# A nanobody against a DUF2442 domain-containing protein

The site on this target, a DUF2442 domain-containing protein from a Chitinophagaceae bacterium, poses a mixed chemical problem. A strand, a loop and a helical chain end bring backbone groups, opposite charges and aromatic rings close together. A binder must cover the nonpolar surfaces while replacing the hydrogen bonds that polar groups give up to leave water.

Target sequence: MQIQFIRAVQFSLLIKLDGRLREFNFRKIRNSEVETFSVNVCNERGDRIFFDMKKLDSSWDFTPSNLPGWIEQNKKVIRQAVEDELPNW

Starting nanobody: QVQLQESGGGLVQAGGSLRLSCAASGRTSSLNLMGWFRKAPGKEREFVAAIRLKGGATYYADSVKGRFAFSRDNAKNTVYLQMNSLKPEDTAVYYCVATDRKKGDPYDANAYAYWGQGTQVTVSS

A model of the two together, with the target as the first chain:
Amino acid sequence: MQIQFIRAVQFSLLIKLDGRLREFNFRKIRNSEVETFSVNVCNERGDRIFFDMKKLDSSWDFTPSNLPGWIEQNKKVIRQAVEDELPNW
Amino acid sequence: QVQLQESGGGLVQAGGSLRLSCAASGRTSSLNLMGWFRKAPGKEREFVAAIRLKGGATYYADSVKGRFAFSRDNAKNTVYLQMNSLKPEDTAVYYCVATDRKKGDPYDANAYAYWGQGTQVTVSS
């Protein structure tokens, strides 16, 4: 009962950034007062890059700062992909 | 109404691969979510994977993430589940599921109005 009752919400999206499809993995952080996702994606060498997305006011804040350029330059596309999924819940 | 037909099940050795197919027919243009559940002897039905047909968000059970991959052929109203690195505990009847409801919890069996007949997957050691 306890495990089924508290299962994590997680999903993946294939997002095209700069001509390359990247698989972003999102896990919703439970019990956060603001909508928060823990996100990861692989770089070209196979290293996983981790960051959080928090919805503050009407925007999404990415943390930590100084994410790789191919993420920093494409935040709008990443935000839109998440925003497209959220109303389905 | 929507009808779902699974195929691709069978017997495979541990570490092997299978690809399940689910063809949808009928009023398929209204479908919003498609996925897979499985039922093993002595266990409750469990969620395996699902895809939102708009936007393409994919959901996986923790036990299959990284080993199973969802794909679809929009032209044929068919979804696929590529199952790699199969283990004996993956042995089950796999059911294709779908719903035309606009909102739904992908993990909840009750979210799905349409169920296929099931295809047996057996993974031997």

Residues are numbered sequentially along each chain, without an antibody numbering scheme. The nanobody meets the target through its CDR2 and CDR3 loops and nearby framework, and it serves as the first lead. All structures and binding effects here are model predictions, and experiments might show otherwise.

1. The first mutant has isoleucine in place of Arg52 and proline in place of Gly55, both in CDR2. The arginine lies against the target's Glu85 and Asn88, forming a salt bridge with the glutamate, while the glycine only grazes its Leu13. Computed binding goes down sharply. No reliable bound arrangement emerges. Isoleucine cannot pair with a carboxylate and proline restricts the loop, so either could be responsible.

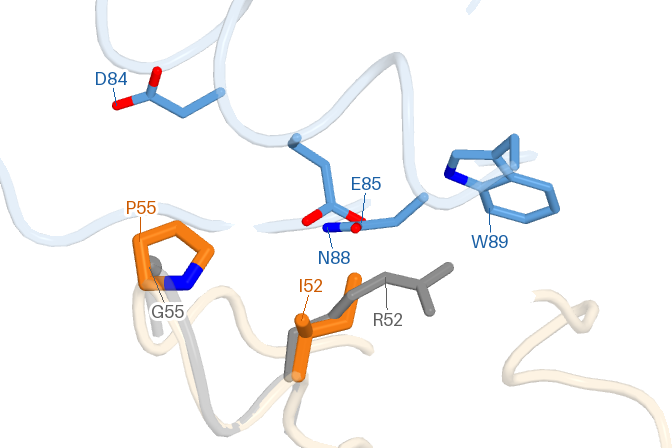
Isoleucine 52 and proline 55 laid onto the earlier pose near target Glu85 and Asn88, with old side chains gray, new ones orange and target residues blue. Dashes in these pictures mark polar contacts in a single prediction; some don't hold up in repeat predictions, and the text doesn't count them.

2. In CDR3, aspartate goes in place of Pro106 and phenylalanine in place of Tyr107. Both original residues rest on the target's Trp89, and the tyrosine also touches Arg7 and hydrogen-bonds to the Gln10 backbone. Computed binding goes down, and the model cannot place the mutant with confidence. A charge beside the tryptophan ring may be costly, as may the loss of the tyrosine hydroxyl.

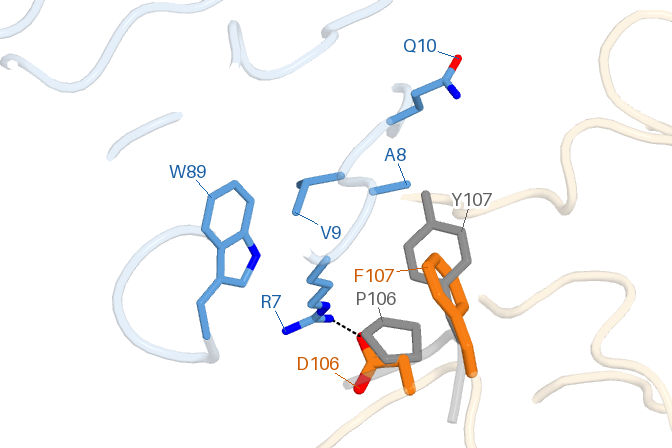
Aspartate 106 and phenylalanine 107 with target Arg7, Gln10 and Trp89.

3. This mutant carries lysine in place of Thr58 in CDR2 and alanine in place of Gly104 in CDR3. The old residues pair backbone to backbone with the target's Ser12 and Asn88 respectively, and the threonine also bonds to the Ser12 backbone, presumably through its hydroxyl. Computed binding goes up, and the mutant becomes the current lead. Both backbone pairings survive, the extra threonine bond disappears, and the binder's Lys103 now reaches target Trp89. Alanine may steady CDR3, but the two changes are not tested separately.

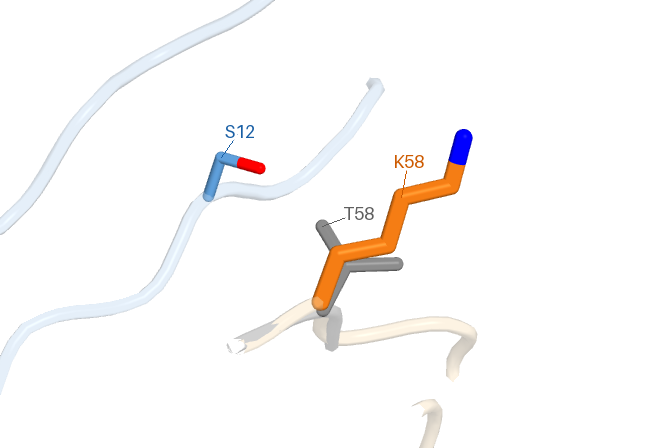
Lysine in place of Thr58, with target Ser12.

4. Histidine in place of Tyr59 in CDR2 accompanies glutamate in place of Tyr107. Tyr59 contacts the target's Gln10, Phe11, Glu85 and Trp89, hydrogen-bonding to the latter pair. In the current lead, Tyr107 lies against Arg7, Val9 and Trp89 and bonds to the backbone of Ala8 and Gln10. Computed binding falls far below the lead's, leaving no dependable pose. Histidine is probably too short to reproduce the tyrosine's bonds, and glutamate supplies no ring.

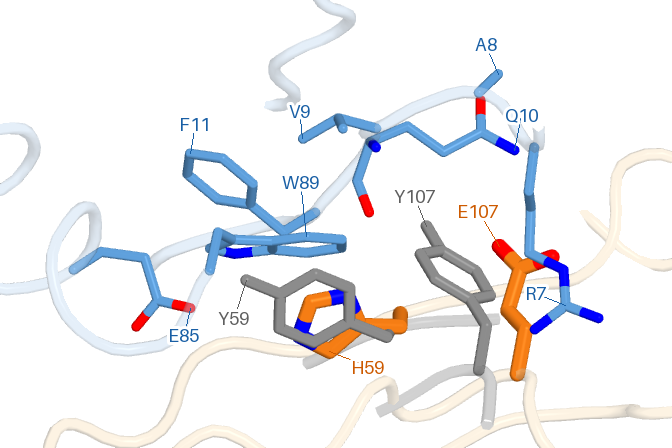
Histidine 59 and glutamate 107 with target Arg7 through Phe11, Glu85 and Trp89.

5. Proline is put in place of Lys58, whose backbone pairs with target Ser12, and aspartate in place of Pro106, which rests on target Trp89. The result is a steep drop in computed binding, with the complex left uncertain. Proline has no backbone NH to donate and may disrupt the pairing, although the aspartate could also contribute.

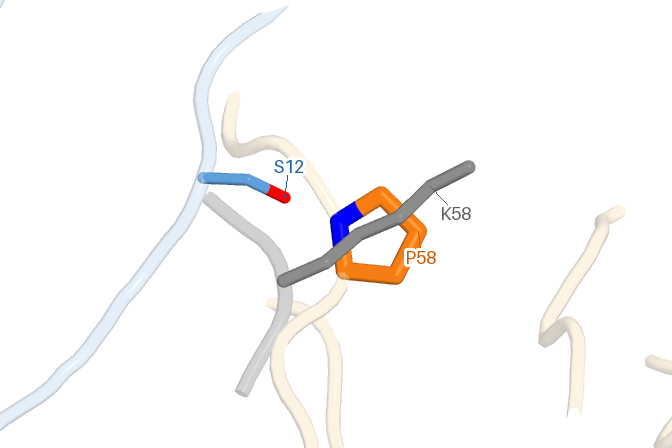
Proline in place of Lys58, laid onto the earlier pose beside target Ser12.

6. Here isoleucine stands in place of Arg52 and histidine in place of Tyr59, the binder residues that meet target Glu85 with a salt bridge and a hydrogen bond. Computed binding goes down a long way. No convincing pose is found, plausibly because a glutamate covered by the binder needs polar partners that can reach it.

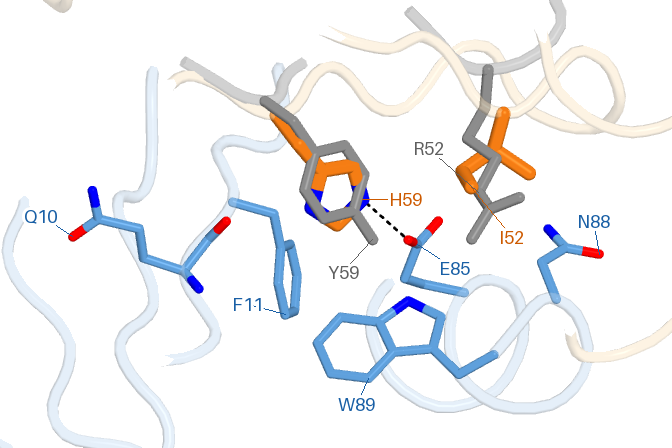
Isoleucine 52 and histidine 59 with target Phe11, Glu85, Asn88 and Trp89.

7. The changes are isoleucine in place of Ala104, which pairs with the target's Asn88 backbone, and phenylalanine in place of Tyr107, which bonds to its Ala8 and Gln10 backbone. There is a large fall in computed binding, and the binder's position is unresolved. The branched side chain may crowd CDR3, while phenylalanine keeps the ring without its hydrogen-bonding tip.

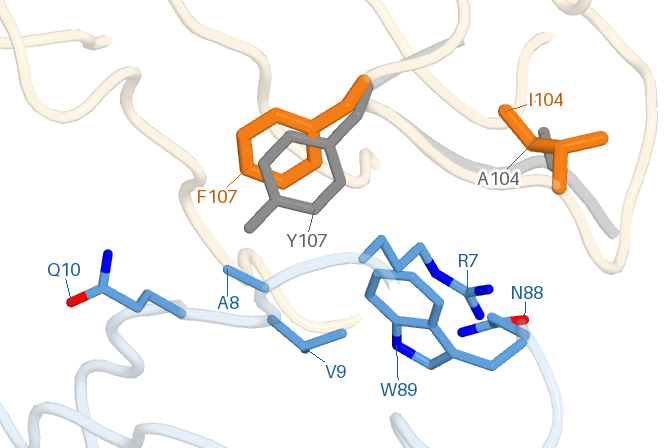
Isoleucine 104 and phenylalanine 107 with target Ala8, Gln10 and Asn88.

8. Isoleucine in place of Arg52, the salt-bridge partner of target Glu85, is combined with glutamate in place of Lys58, the backbone partner of Ser12. Computed binding goes down heavily, with no trustworthy pose. Besides removing the salt bridge, the changes make CDR2 more negative, which may sit poorly near the target's Glu23 and Glu85.

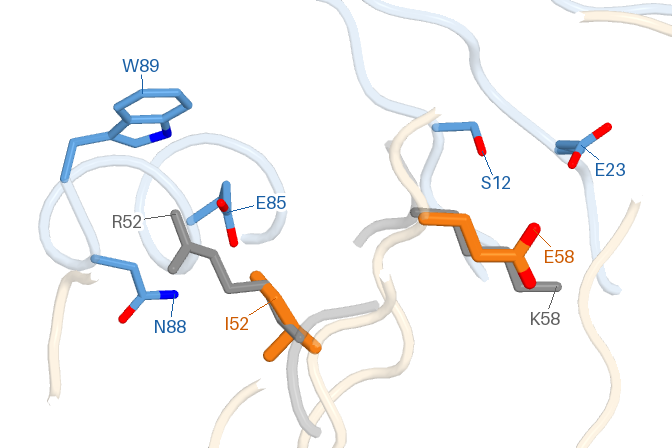
Isoleucine 52 and glutamate 58 laid onto the earlier pose, with target Ser12, Glu23 and Glu85.

9. This mutant has valine in place of Ala57 and isoleucine in place of Tyr59. The alanine fits against the target's Phe11, Leu13 and Glu85, and the tyrosine bonds to Glu85 and Trp89. Computed binding ends up much lower, and the model settles on no clear complex. Isoleucine cannot make those bonds, and valine may be too wide for the alanine's space.

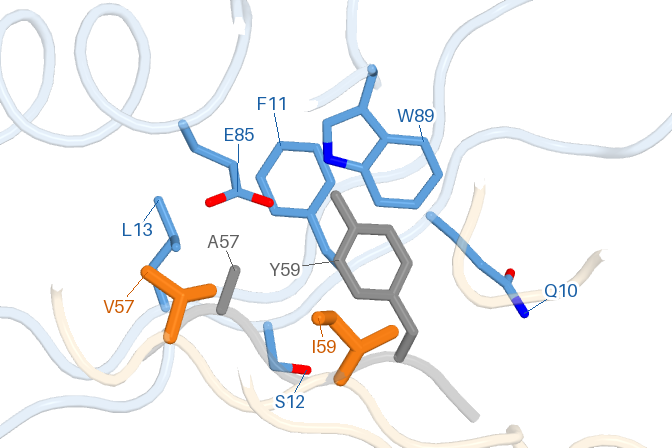
Valine 57 and isoleucine 59 with target Phe11, Leu13, Glu85 and Trp89.

10. Phenylalanine goes in place of Ala57, beside target Phe11, Leu13 and Glu85, and methionine in place of Lys103, which lies along target Asn88 and Trp89. Computed binding drops sharply, and the pose is in doubt. The ring may not fit. Methionine keeps a long chain but loses the positive charge near the target's C-terminus, another possible cost.

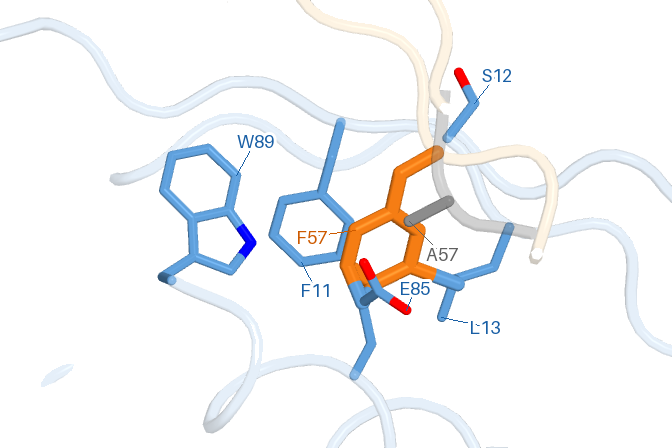
Phenylalanine in place of Ala57, with target Phe11, Leu13 and Glu85.

11. Isoleucine in place of Gly55, which just brushes target Leu13, comes with serine in place of Lys103, the neighbour of target Asn88 and Trp89. Computed binding goes down greatly, without a credible pose. Serine lacks the lysine's reach, and the CDR2 turn may need glycine's flexibility.

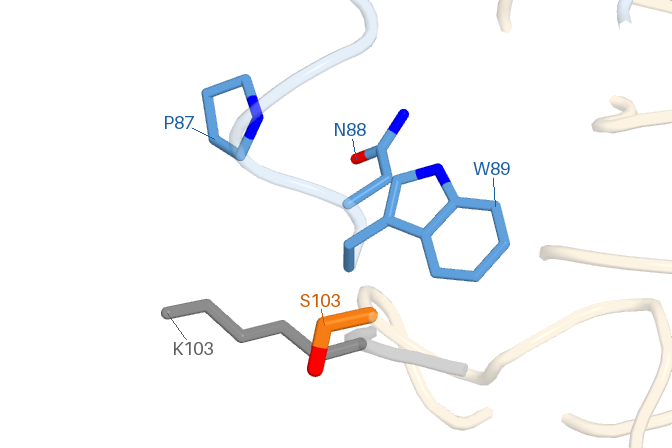
Serine in place of Lys103, laid onto the earlier pose with target Pro87, Asn88 and Trp89.

12. The mutant carries alanine in place of Gly56, which has only glancing contact with target Ser12 and Leu13, and valine in place of Ala104, the backbone partner of target Asn88. These small additions send computed binding far down and leave the arrangement undetermined. The contacts do not explain this, though either loop might be strained.

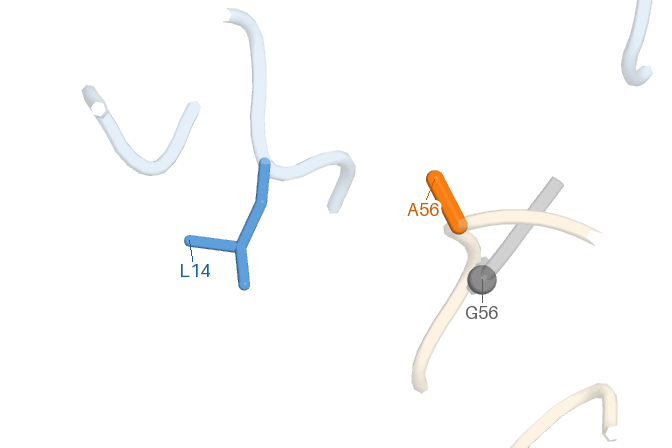
Alanine in place of Gly56, with target Leu14.

13. Aspartate is put in place of Arg52, the partner of target Glu85, and phenylalanine in place of Tyr107, which bonds to the target's Ala8 and Gln10 backbone. Computed binding falls steeply. No firm pose results, consistent with an attraction turning into a repulsion at Glu85, on top of the missing hydroxyl.

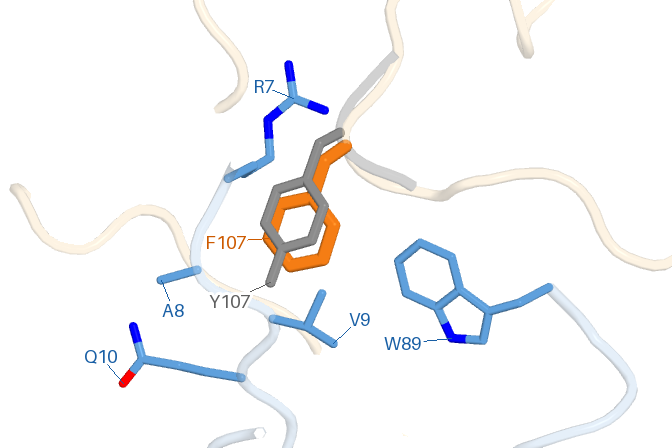
Phenylalanine in place of Tyr107, laid onto the earlier pose with target Arg7 through Gln10 and Trp89.

14. Tyrosine in place of Lys58, which pairs with target Ser12, is joined by alanine in place of Tyr107, which spans target Arg7 through Gln10 and touches Trp89. Computed binding goes down by a wide margin. Tyr58 keeps the backbone pairing, packs against the target's Ser12, Leu13, Leu14 and Glu23, and hydrogen-bonds to Glu23. Ala107, however, scarcely reaches Arg7, and the binder's Lys103 leaves Trp89. The added CDR2 contacts apparently cannot compensate for the losses in CDR3.

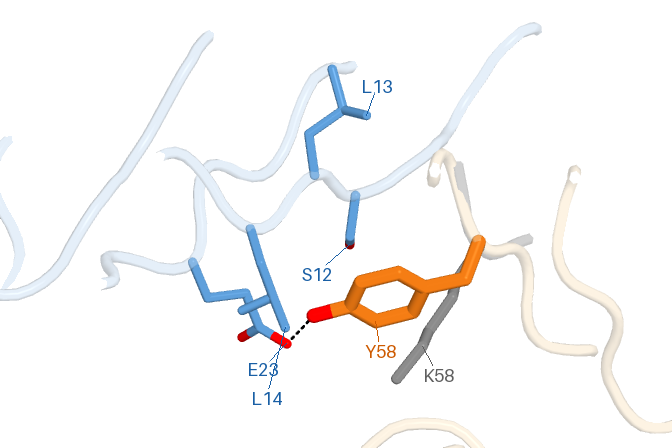
Tyrosine in place of Lys58, with target Ser12, Leu13, Leu14 and Glu23.

15. In CDR3, glycine goes in place of Asp108, which only skims target Arg7, and serine in place of Ala109, which has no lasting target contact. Computed binding goes up sharply, making this mutant the current lead. Gly108 merely grazes target Ile6 and Ser109 still makes no steady contact, but their neighbours find new partners. The binder's Lys103 lies against Ile3 and bonds to the Trp89 backbone, while Asp105, Pro106 and Tyr107 all meet Phe5. In CDR2, Ala57 loses Phe11, and Tyr59 no longer packs against Gln10 or Trp89. Added flexibility or the removal of a charge may let CDR3 settle against the target's N-terminal loop, though neither change is isolated.

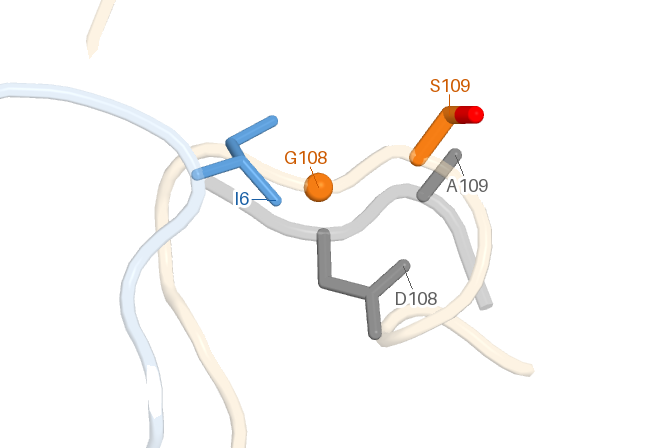
Glycine 108 and serine 109 with target Ile6.

16. This mutant has isoleucine in place of Lys103 and leucine in place of Asp105. The lysine touches target Ile3 and Trp89 and bonds to the Trp89 backbone, while the aspartate touches Phe5 and bonds to the Ile6 backbone. Computed binding goes down severely. The binder shifts: Ile103 only brushes target Pro87 through Trp89, Leu105 rests on Trp89, Pro106 loses Phe5, and Tyr107 loses Phe5 and Ile6. Polar side chains probably help hold CDR3 in register, even among nonpolar neighbours.

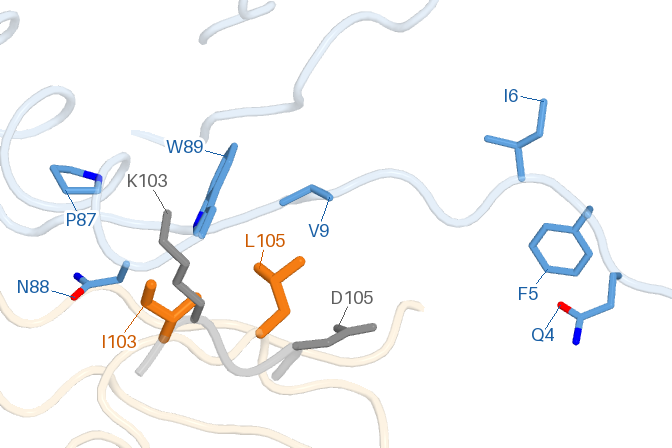
Isoleucine 103 and leucine 105 with target Phe5, Ile6 and Pro87 through Trp89.

17. Asparagine stands in place of Lys103, the contact for target Ile3 and Trp89, and alanine in place of Tyr107. The tyrosine now lies against target Phe5, Ile6, Arg7 and Val9 and bonds to the Ala8 and Gln10 backbone. Computed binding is far below that of the current lead, and no pose is secure. Both replacements are probably too short to reach the same partners.

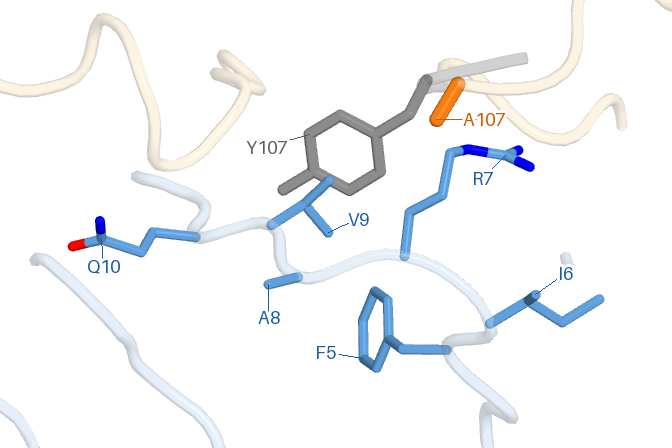
Alanine in place of Tyr107, with target Phe5 through Gln10.

18. Methionine in place of Arg52, which pairs with target Glu85, accompanies aspartate in place of Tyr107, which lies along the target's N-terminal loop. Computed binding goes down steeply, with no well-defined complex. Methionine offers length without charge, and any attraction between aspartate and target Arg7 seems insufficient to offset the combined losses.

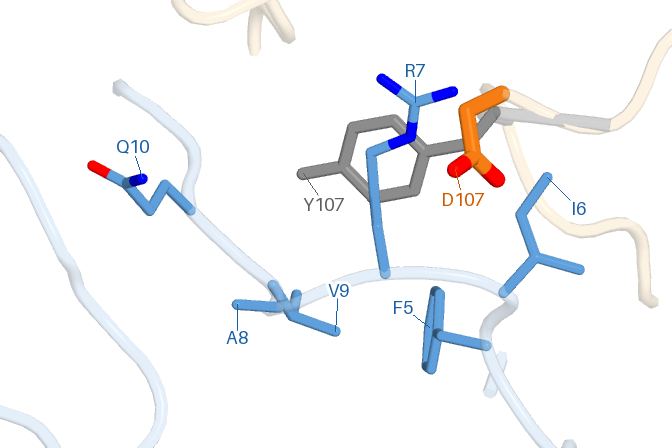
Aspartate in place of Tyr107, laid onto the earlier pose with target Phe5 through Gln10.

The best design overall is mutant 15, which carries Lys58, Ala104, Gly108 and Ser109. Its computed binding is far above that of the starting nanobody, and its interface is predicted with confidence.

Final sequence: QVQLQESGGGLVQAGGSLRLSCAASGRTSSLNLMGWFRKAPGKEREFVAAIRLKGGAKYYADSVKGRFAFSRDNAKNTVYLQMNSLKPEDTAVYYCVATDRKKADPYGSNAYAYWGQGTQVTVSS

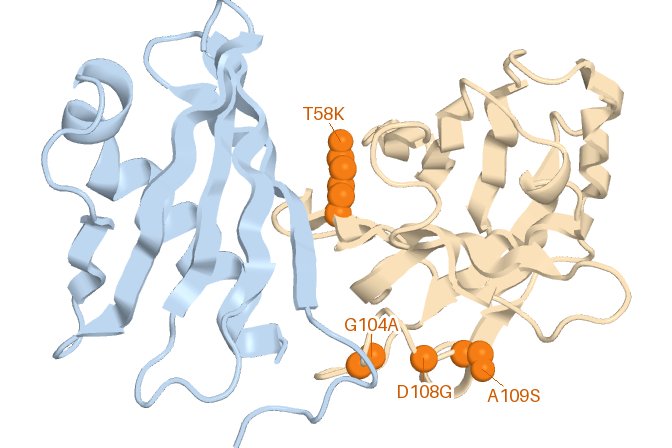
The final complex, with the target pale blue, the binder pale orange and side chains that differ from the start as orange spheres.

The predictions favor a binder that meets target Glu85 with a long positive side chain at 52 and a tyrosine at 59, which also bonds to Trp89. They favor a small residue at 57 and a backbone at 58 that can pair with Ser12. In the framework, Asp62 bonds to target Gln10 and Lys65 to Ser12 and Asn25, though neither is varied here.

In CDR3, the favored pattern is lysine at 103 reaching the target's Trp89, aspartate at 105 bonding to its Ile6 backbone, proline at 106 against Phe5, and tyrosine at 107 supplying both a ring and hydrogen bonds. Small residues at 104, 108 and 109 appear to let the loop fit. Because every mutant pairs two changes, these preferences are inferences. The predictions argue against replacing the polar anchors with nonpolar side chains, shortening either tyrosine, and adding bulk or proline where the loops have a glycine or alanine.